The target was a PIN domain-containing protein from Campylobacterota.

Target sequence: MVIDTDTMSYYLRGVESVKEHFIKHQNELASTTINYAEIIYGLTKRDNKKYLPKVEMIFENIKIYDFDKKSATVFATLKVEMQTKGIIVADMDLMIASIAIANGEKIISNNIKHFSKIEKLDVESWVRNV

Starting minibinder sequence: MSKKVRSVLLDLDLMLGFYARFKSDAKPRKIKKAVLSSDADPEEIKELISLVKPDSPEQRVIIEILKEVLEELEKEEAEKQ

Predicted complex (target, then binder):
């Protein structure tokens, strides 16, 4: 399961239910280099470098997917499909979705509104009433 | 148990699971840095030491890391005078 940036942020902020889900699913946790970039950007912009050791500890111990040639092929197909349907999804979200689809992963995200527009993608939230 | 102590305990449970699977000599230093980033005070670290069970080699390593963190935090308080 691919942990989206927002869910990782809930972990870092100490949301107990999210931490319990991380423990329960610890052998199935994954993320992407795109999610890593978003997290590091947010920490750098806010000068919150104290969270960096915890981020590195997590990312070094889970599966990290790259945006590779297979994912890029999925992305190109999905982008055309979205455009044909008149559906707008930010390119970074579409790349993360394409990585998840190419690797047979569902996404754990609270951004259900955006990811649910992508038909082939399984989306789950670990935070109630998002 | 305070919310911060509970939160750090959950971090340690996750890190224990990672450590048990990957048994790298580098993991103890990274766990120590992650605990320091939690902003737990010396009393909270003492409580964590009492809560971690010493039943496995990995758990005993976690306890030693917490003792090292406690020593560093107490040393830093003494030096702020």
């Amino acid at each position: 399961m691919v942990i989206d940036t927002d869910t990782m942020s809930y972990y870092l902020r100490g949301v107990e239910s999210v931490k319990e889900h991380f423990i329960k699913h610890q052998n199935e946790l994954a993320s992407t280099t795109i999610n890593y970039a978003e997290i590091i950007y947010g920490l750098t912009k806010r000068d919150n470098k104290k969270y960096l050791p915890k981020v590195e500890m997590i990312f070094e111990n889970i599966k990290i997917y790259d945006f590779d040639k297979k994912s890029a092929t999925v992305f190109a197909t999905l982008k055309v499909e979205m455009q044909t349907k008149g559906i707008i999804v930010a390119d970074m979200d579409l790349m993360i979705a394409s990585i998840a689809i190419a690797n047979g992963e569902k996404i754990i995200s609270n951004n259900i509104k955006h990811f649910s527009k992508i038909e082939k993608l399984d989306v789950e939230s670990w935070v109630r009433n998002v | 148990m305070s919310k911060k102590v509970r939160s750090v305990l959950l971090d340690l449970d996750l890190m224990l699971g990672f450590y048990a699977r990957f048994k790298s000599d580098a993991k103890p230093r990274k766990i120590k840095k992650a605990v320091l980033s939690s902003d737990a005070d010396p009393e909270e670290i003492k409580e964590l030491i009492s809560l971690v069970k010493p039943d496995s080699p990995e758990q005993r390593v976690i306890i030693e890391i917490l003792k090292e963190v406690l020593e560093e935090l107490e040393k830093e308080e003494a030096e702020k005078q």

All structures and binding changes described here were computational predictions, not measurements.

The first candidate carried p.Ala34Thr in the binder's second helix, where alanine only grazed target Pro53 and Lys54. Predicted affinity roughly matched that of the starting design, which was retained. Threonine also brushed target Met57 but made no firm contact, and binder Arg21 lost a hydrogen bond to the backbone of target Gln26.

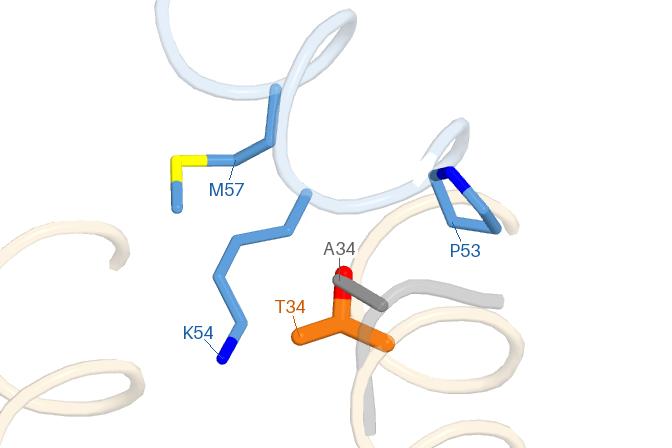
Binder p.Ala34Thr beside target Pro53, Lys54 and Met57, with the old side chain gray, the new one orange and target residues blue. Only one of the repeated predictions is pictured each time, with dashes for its possible hydrogen bonds; the text counts only contacts that most of the models share.

At the same lightly engaged alanine, p.Ala34Val gave higher predicted target affinity and was carried forward. Valine rested against target Pro53, and binder Leu14 gained contact with target Met57. Because valine resembles threonine in shape but has a methyl in place of the hydroxyl, the site probably favored a nonpolar surface rather than bulk alone.

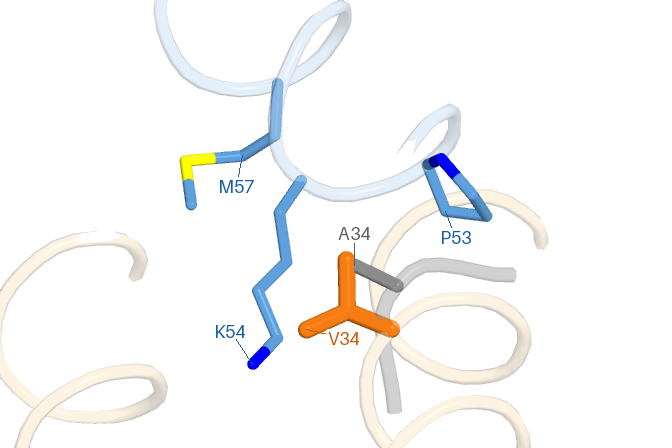
Binder p.Ala34Val with target Pro53, Lys54 and Met57.

The next candidate combined p.Ser7Gln, p.Val34Thr and p.Asp39Glu. Ser7, in the first helix, had hydrogen-bonded to target Lys19, Val34 had lain against target Pro53, and the loop residue Asp39 had formed a salt bridge with target Lys50. The modelled hold on the target was far looser. Gln7 reached the backbone of target Gly14 but lacked serine's backbone hydrogen bond with Lys19. Thr34 only skimmed the surface, and Glu39 lost the salt bridge despite keeping the charge. Any of these losses could have contributed.

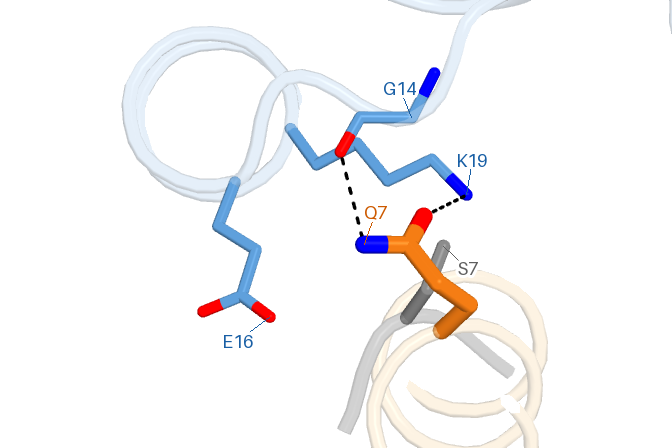
Binder p.Ser7Gln with target Gly14, Glu16 and Lys19.

The substitution p.Asp39Phe changed only the partner of target Lys50. The predicted consequence for complex formation was a loss. Phenylalanine found no stable contact, suggesting that the ion pair was useful and that an aromatic ring could not replace it.

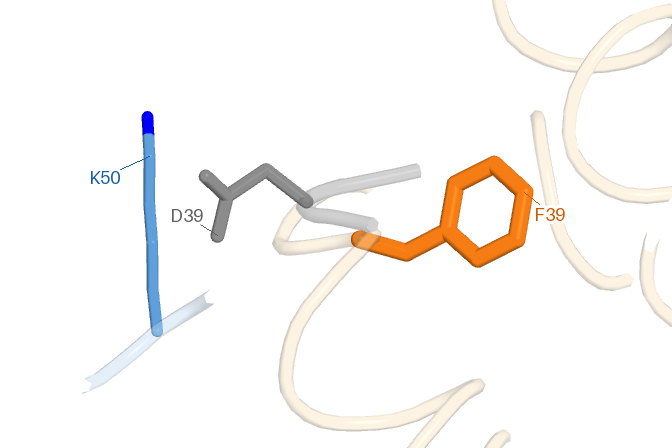
Binder p.Asp39Phe with target Lys50.

Next, p.Ser7Asn was paired with p.Ala26Glu, replacing the serine bonded to target Lys19 and a second-helix alanine with no lasting target contact. Predicted affinity increased relative to the best design so far, and both substitutions were kept. Asn7 preserved the hydrogen bonding to Lys19, including the backbone bond that glutamine had lacked, while also nestling against target Gly14 and bonding to its backbone. The shorter amide plausibly fitted this site better, although an indirect effect of Glu26, which made no steady contact, could not be excluded.

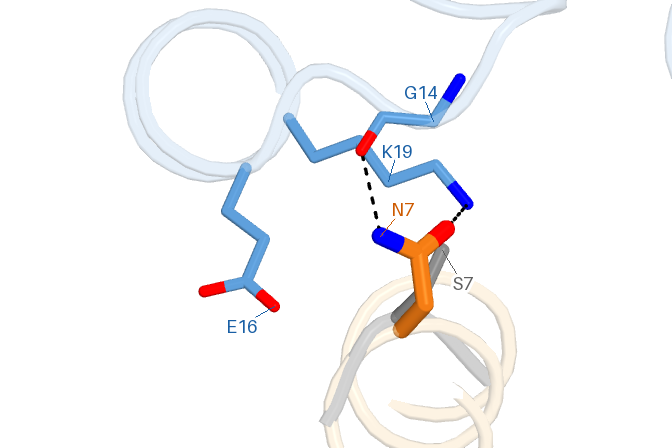
Binder p.Ser7Asn with target Gly14, Glu16 and Lys19.

Another candidate altered the first helix with p.Arg6Lys, p.Asn7Ser and p.Met15His. Arg6 had formed salt bridges with target Glu16 and Glu20, Asn7 had spanned target Gly14 and Lys19, and Met15 had touched target Met57. Computed target affinity was much lower than for the best design so far. Lys6 paired with Glu16 alone, Ser7 no longer reached Gly14, and although His15 still met Met57, binder Leu14 did not. The decline may have reflected several weakened contacts together.

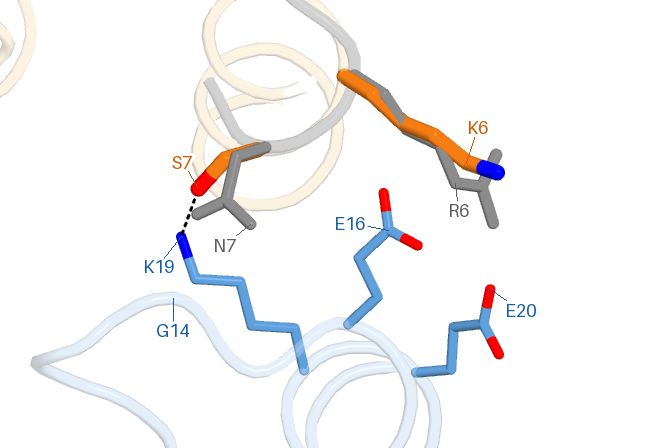
Binder p.Arg6Lys and p.Asn7Ser with target Gly14, Glu16, Lys19 and Glu20.

The substitutions p.Asp11Glu, p.Leu14Ile and p.Lys33Arg were introduced together. On the target, Asp11 had bonded to Tyr11 and paired with Lys19 and Lys54, Leu14 had sat against Tyr11, Phe22, Ile23 and Met57, and Lys33 had leaned on Pro53. The predicted hold was looser. Ile14 kept leucine's partners and added target Lys19 and Gln26, and Arg33 gained a salt bridge to target Glu56, but Glu11 lost the one to Lys54. That loss, or a subtly poorer fit of the branched isoleucine, may have outweighed the additions.

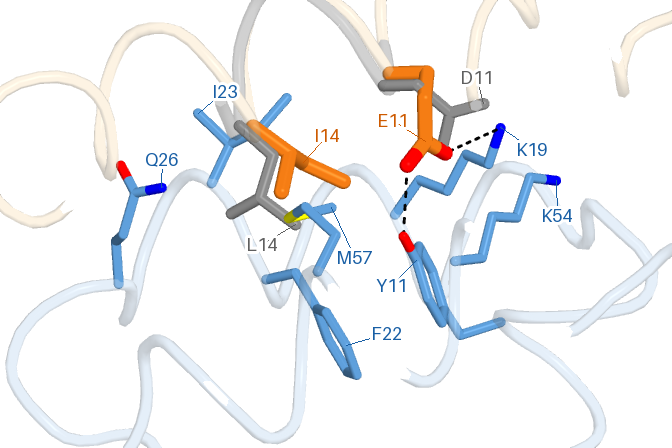
Binder p.Asp11Glu and p.Leu14Ile with target Tyr11, Lys19, Phe22, Ile23, Gln26, Lys54 and Met57.

One candidate joined p.Arg21Lys to p.Ser37Phe. In the best design so far, Arg21 had no persistent target contact and Ser37 lay at the edge of target Lys50, Pro53 and Lys54. The model indicated a loss in complex formation. Lys21 remained unengaged, whereas Phe37 pressed against Lys50 and Pro53, so covering more surface brought no net benefit.

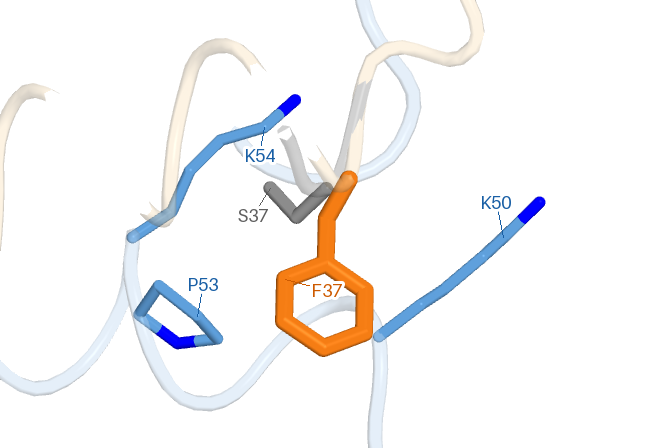
Binder p.Ser37Phe with target Lys50, Pro53 and Lys54.

The same peripheral serine was changed again, with p.Ser37Phe now accompanied by p.Gln59Met at a fourth-helix position without steady target contact. Expected affinity decreased. Phe37 again met target Lys50 and Pro53, and Met59 engaged nothing on the target. A bulky ring might have suited this lysine-rich patch poorly, but it was never examined alone.

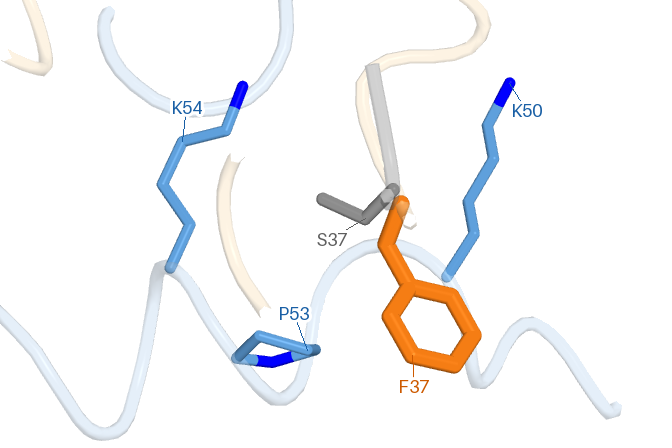
Binder p.Ser37Phe, from the candidate with p.Gln59Met, beside target Lys50, Pro53 and Lys54.

On its own, p.Gln59Met, at that same noncontacting glutamine, gave lower predicted affinity than the best design so far. Methionine also stayed clear of the target, so the contacts did not explain the result. It did mean that the preceding decrease could not be assigned to Phe37.

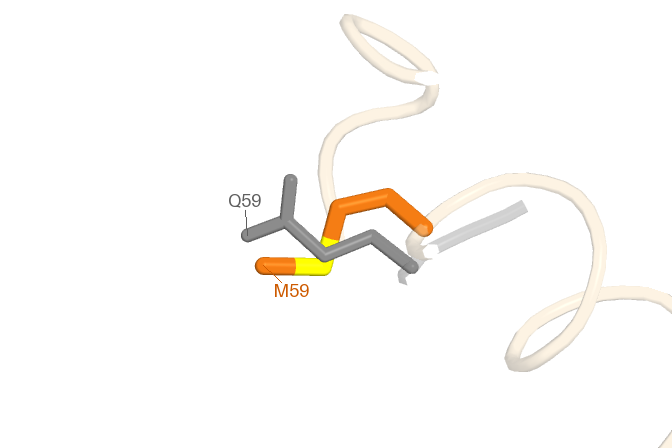
Binder p.Gln59Met, with no target residue near enough to be drawn.

A further candidate comprised p.Asn7His, p.Phe18Leu and p.Ile31Arg. Asn7 had bonded to target Gly14 and Lys19, Phe18 had covered target Met57, Asn61 and Ile62, and Ile31 had no stable contact in this background. The predicted hold was far looser. The model could not place the binder reliably, so no new contacts could be read. Disturbing a polar site and a largely hydrophobic one at once was a possible cause.

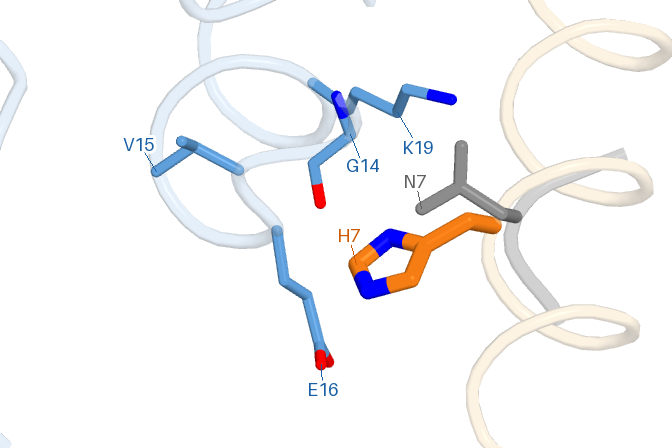
Binder p.Asn7His with target Gly14, Val15, Glu16 and Lys19.

The pair p.Asn7Ser and p.Lys33Tyr replaced the asparagine spanning target Gly14 and Lys19 and the lysine beside target Pro53. A loss in complex formation was predicted. Tyr33 maintained the Pro53 contact, while Ser7 held only Lys19. The missing Gly14 interaction was the most evident explanation, though tyrosine might have contributed.

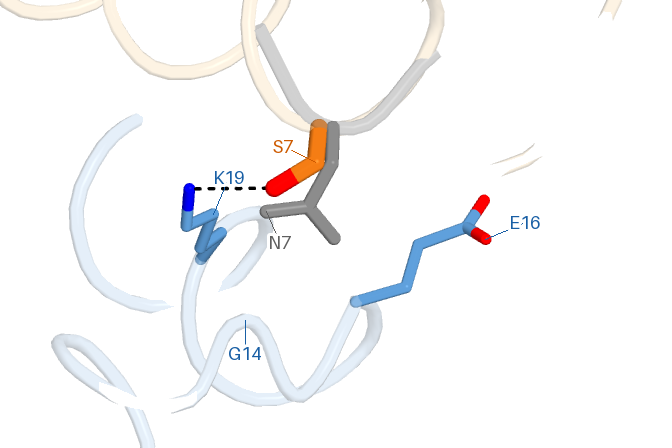
Binder p.Asn7Ser with target Gly14, Glu16 and Lys19.

The substitutions p.Arg21Lys and p.Pro57Tyr, the latter in the binder's fourth helix, involved residues that had no steady target contact. Predicted affinity approximately matched that of the best design so far, which remained unchanged. Neither new side chain engaged the target. This apparent tolerance of Lys21 hinted that Phe37 had been the liability when the two were combined.

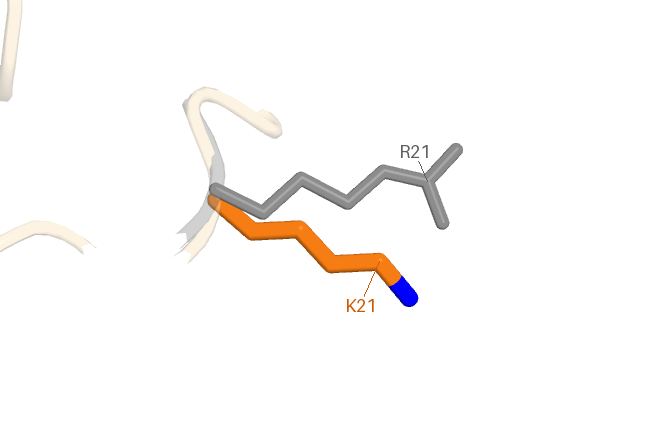
Binder p.Arg21Lys, with no target residue within drawing range.

The single substitution p.Phe18Asn removed the first-helix ring that lay across target Met57, Asn61 and Ile62. Modelled target affinity was much lower. Of those partners, Asn18 kept only Asn61, and binder Leu10 lost contact with target Ile23. New contacts elsewhere did not compensate, probably because a small polar side chain left the hydrophobic Met57 and Ile62 surface poorly covered.

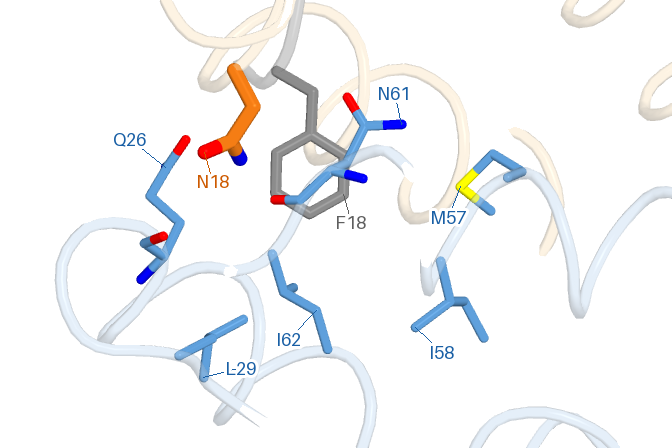
Binder p.Phe18Asn with target Gln26, Leu29, Met57, Ile58, Asn61 and Ile62.

The following candidate contained p.Gly17Arg, p.Lys27His and p.Ser37Asn. All three original residues had made only glancing contact with the target: Gly17 with Gln26, Lys27 with Asn61, and Ser37 with Lys50, Pro53 and Lys54. The predicted hold was tighter, and all three substitutions were carried forward. Arg17 lay along target Ile23 and Gln26, while His27 settled against target Met57 and Asn61 and hydrogen-bonded to the latter. Asn37 stayed marginal. Filling out positions 17 and 27 was the likeliest source of the gain, although neither change was isolated.

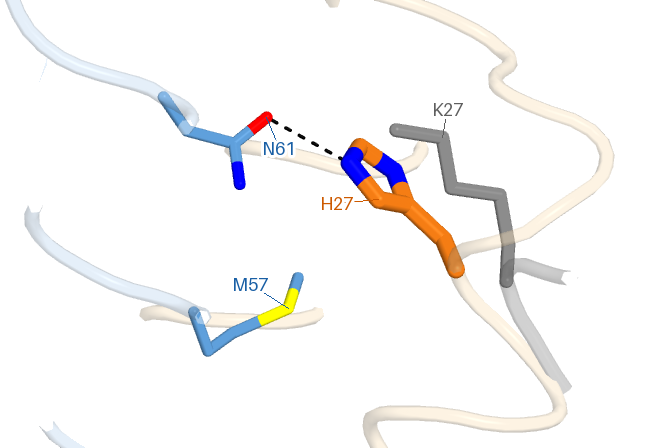
Binder p.Lys27His with target Met57 and Asn61.

In this new background, p.Asn7Ser and p.His27Lys reverted the residues that engaged target Gly14 and Lys19, and target Met57 and Asn61, respectively. The computed effect on complex formation was a loss. Ser7 again gave up Gly14, and Lys27 still touched Met57 and bonded to Asn61 but no longer packed against the asparagine. Every candidate that restored Ser7 fared worse, which supported a role for Asn7, though each also carried other changes.

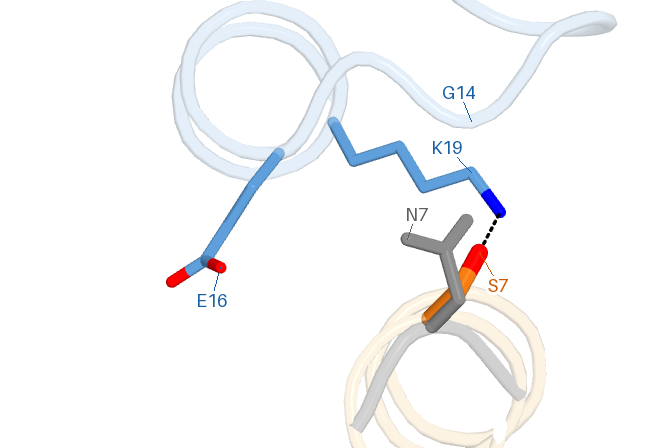
Binder p.Asn7Ser, from the candidate with p.His27Lys, beside target Gly14, Glu16 and Lys19.

The substitutions p.Leu10Tyr and p.Phe18Thr replaced a leucine lying against target Glu16, Lys19 and Ile23 and the phenylalanine over target Met57, Asn61 and Ile62. Predicted affinity decreased relative to the best design so far. Tyr10 hydrogen-bonded to target Glu20 but left Ile23, as did binder Arg17. Thr18 bonded to the backbone of Met57 and touched target Glu60 and Asn61, but lost Ile62. The new polar bonds apparently did not make up for the lost hydrophobic packing.

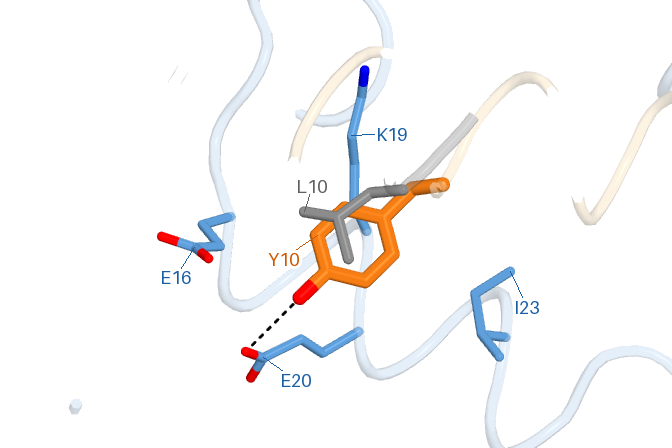
Binder p.Leu10Tyr with target Glu16, Lys19, Glu20 and Ile23.

The best design overall carried p.Ser7Asn, p.Gly17Arg, p.Ala26Glu, p.Lys27His, p.Ala34Val and p.Ser37Asn. Its predicted binding was far better than that of the starting design, and its interface was modelled with confidence.

Final minibinder sequence: MSKKVRNVLLDLDLMLRFYARFKSDEHPRKIKKVVLNSDADPEEIKELISLVKPDSPEQRVIIEILKEVLEELEKEEAEKQ

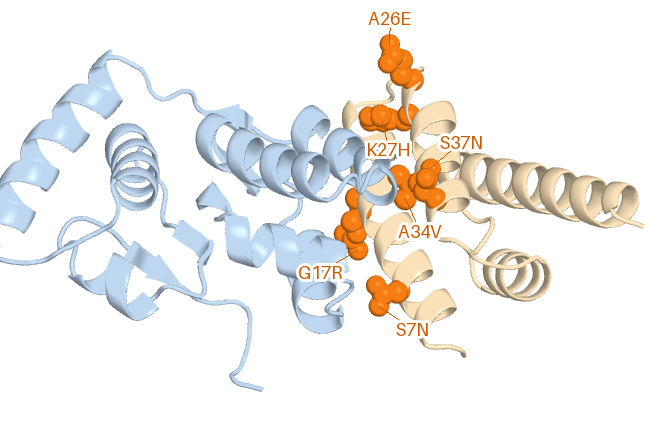
The final complex, with the target pale blue, the binder pale orange and side chains that differ from the start as orange spheres.

Overall, the predictions favored a hydrophobic center supplied by the binder's first two helices. The clearest preferences were a large nonpolar ring at binder position 18, over target Met57 and Ile62, and a compact nonpolar valine at position 34, against target Pro53. Binder Leu10 and Leu14 covered target Ile23 and its surroundings, while Met15 and Ile31 met target Met57, though none of these was varied alone.

Around that center, the favored design used polar side chains of suitable reach: Asp39 for target Lys50 and, on evidence from combined substitutions, Asn7 for target Gly14 and Lys19, Asp11 for target Tyr11, Lys19 and Lys54, Arg6 for target Glu16, Arg17 along target Ile23 and Gln26, and His27 at target Asn61. The predictions argued against small polar residues at binder position 18, removal of the charge at 39 and methionine at 59. More tentatively, they disfavored lengthening either aspartate, adding a bulky ring at 37, or trading hydrophobic coverage for extra hydrogen bonds.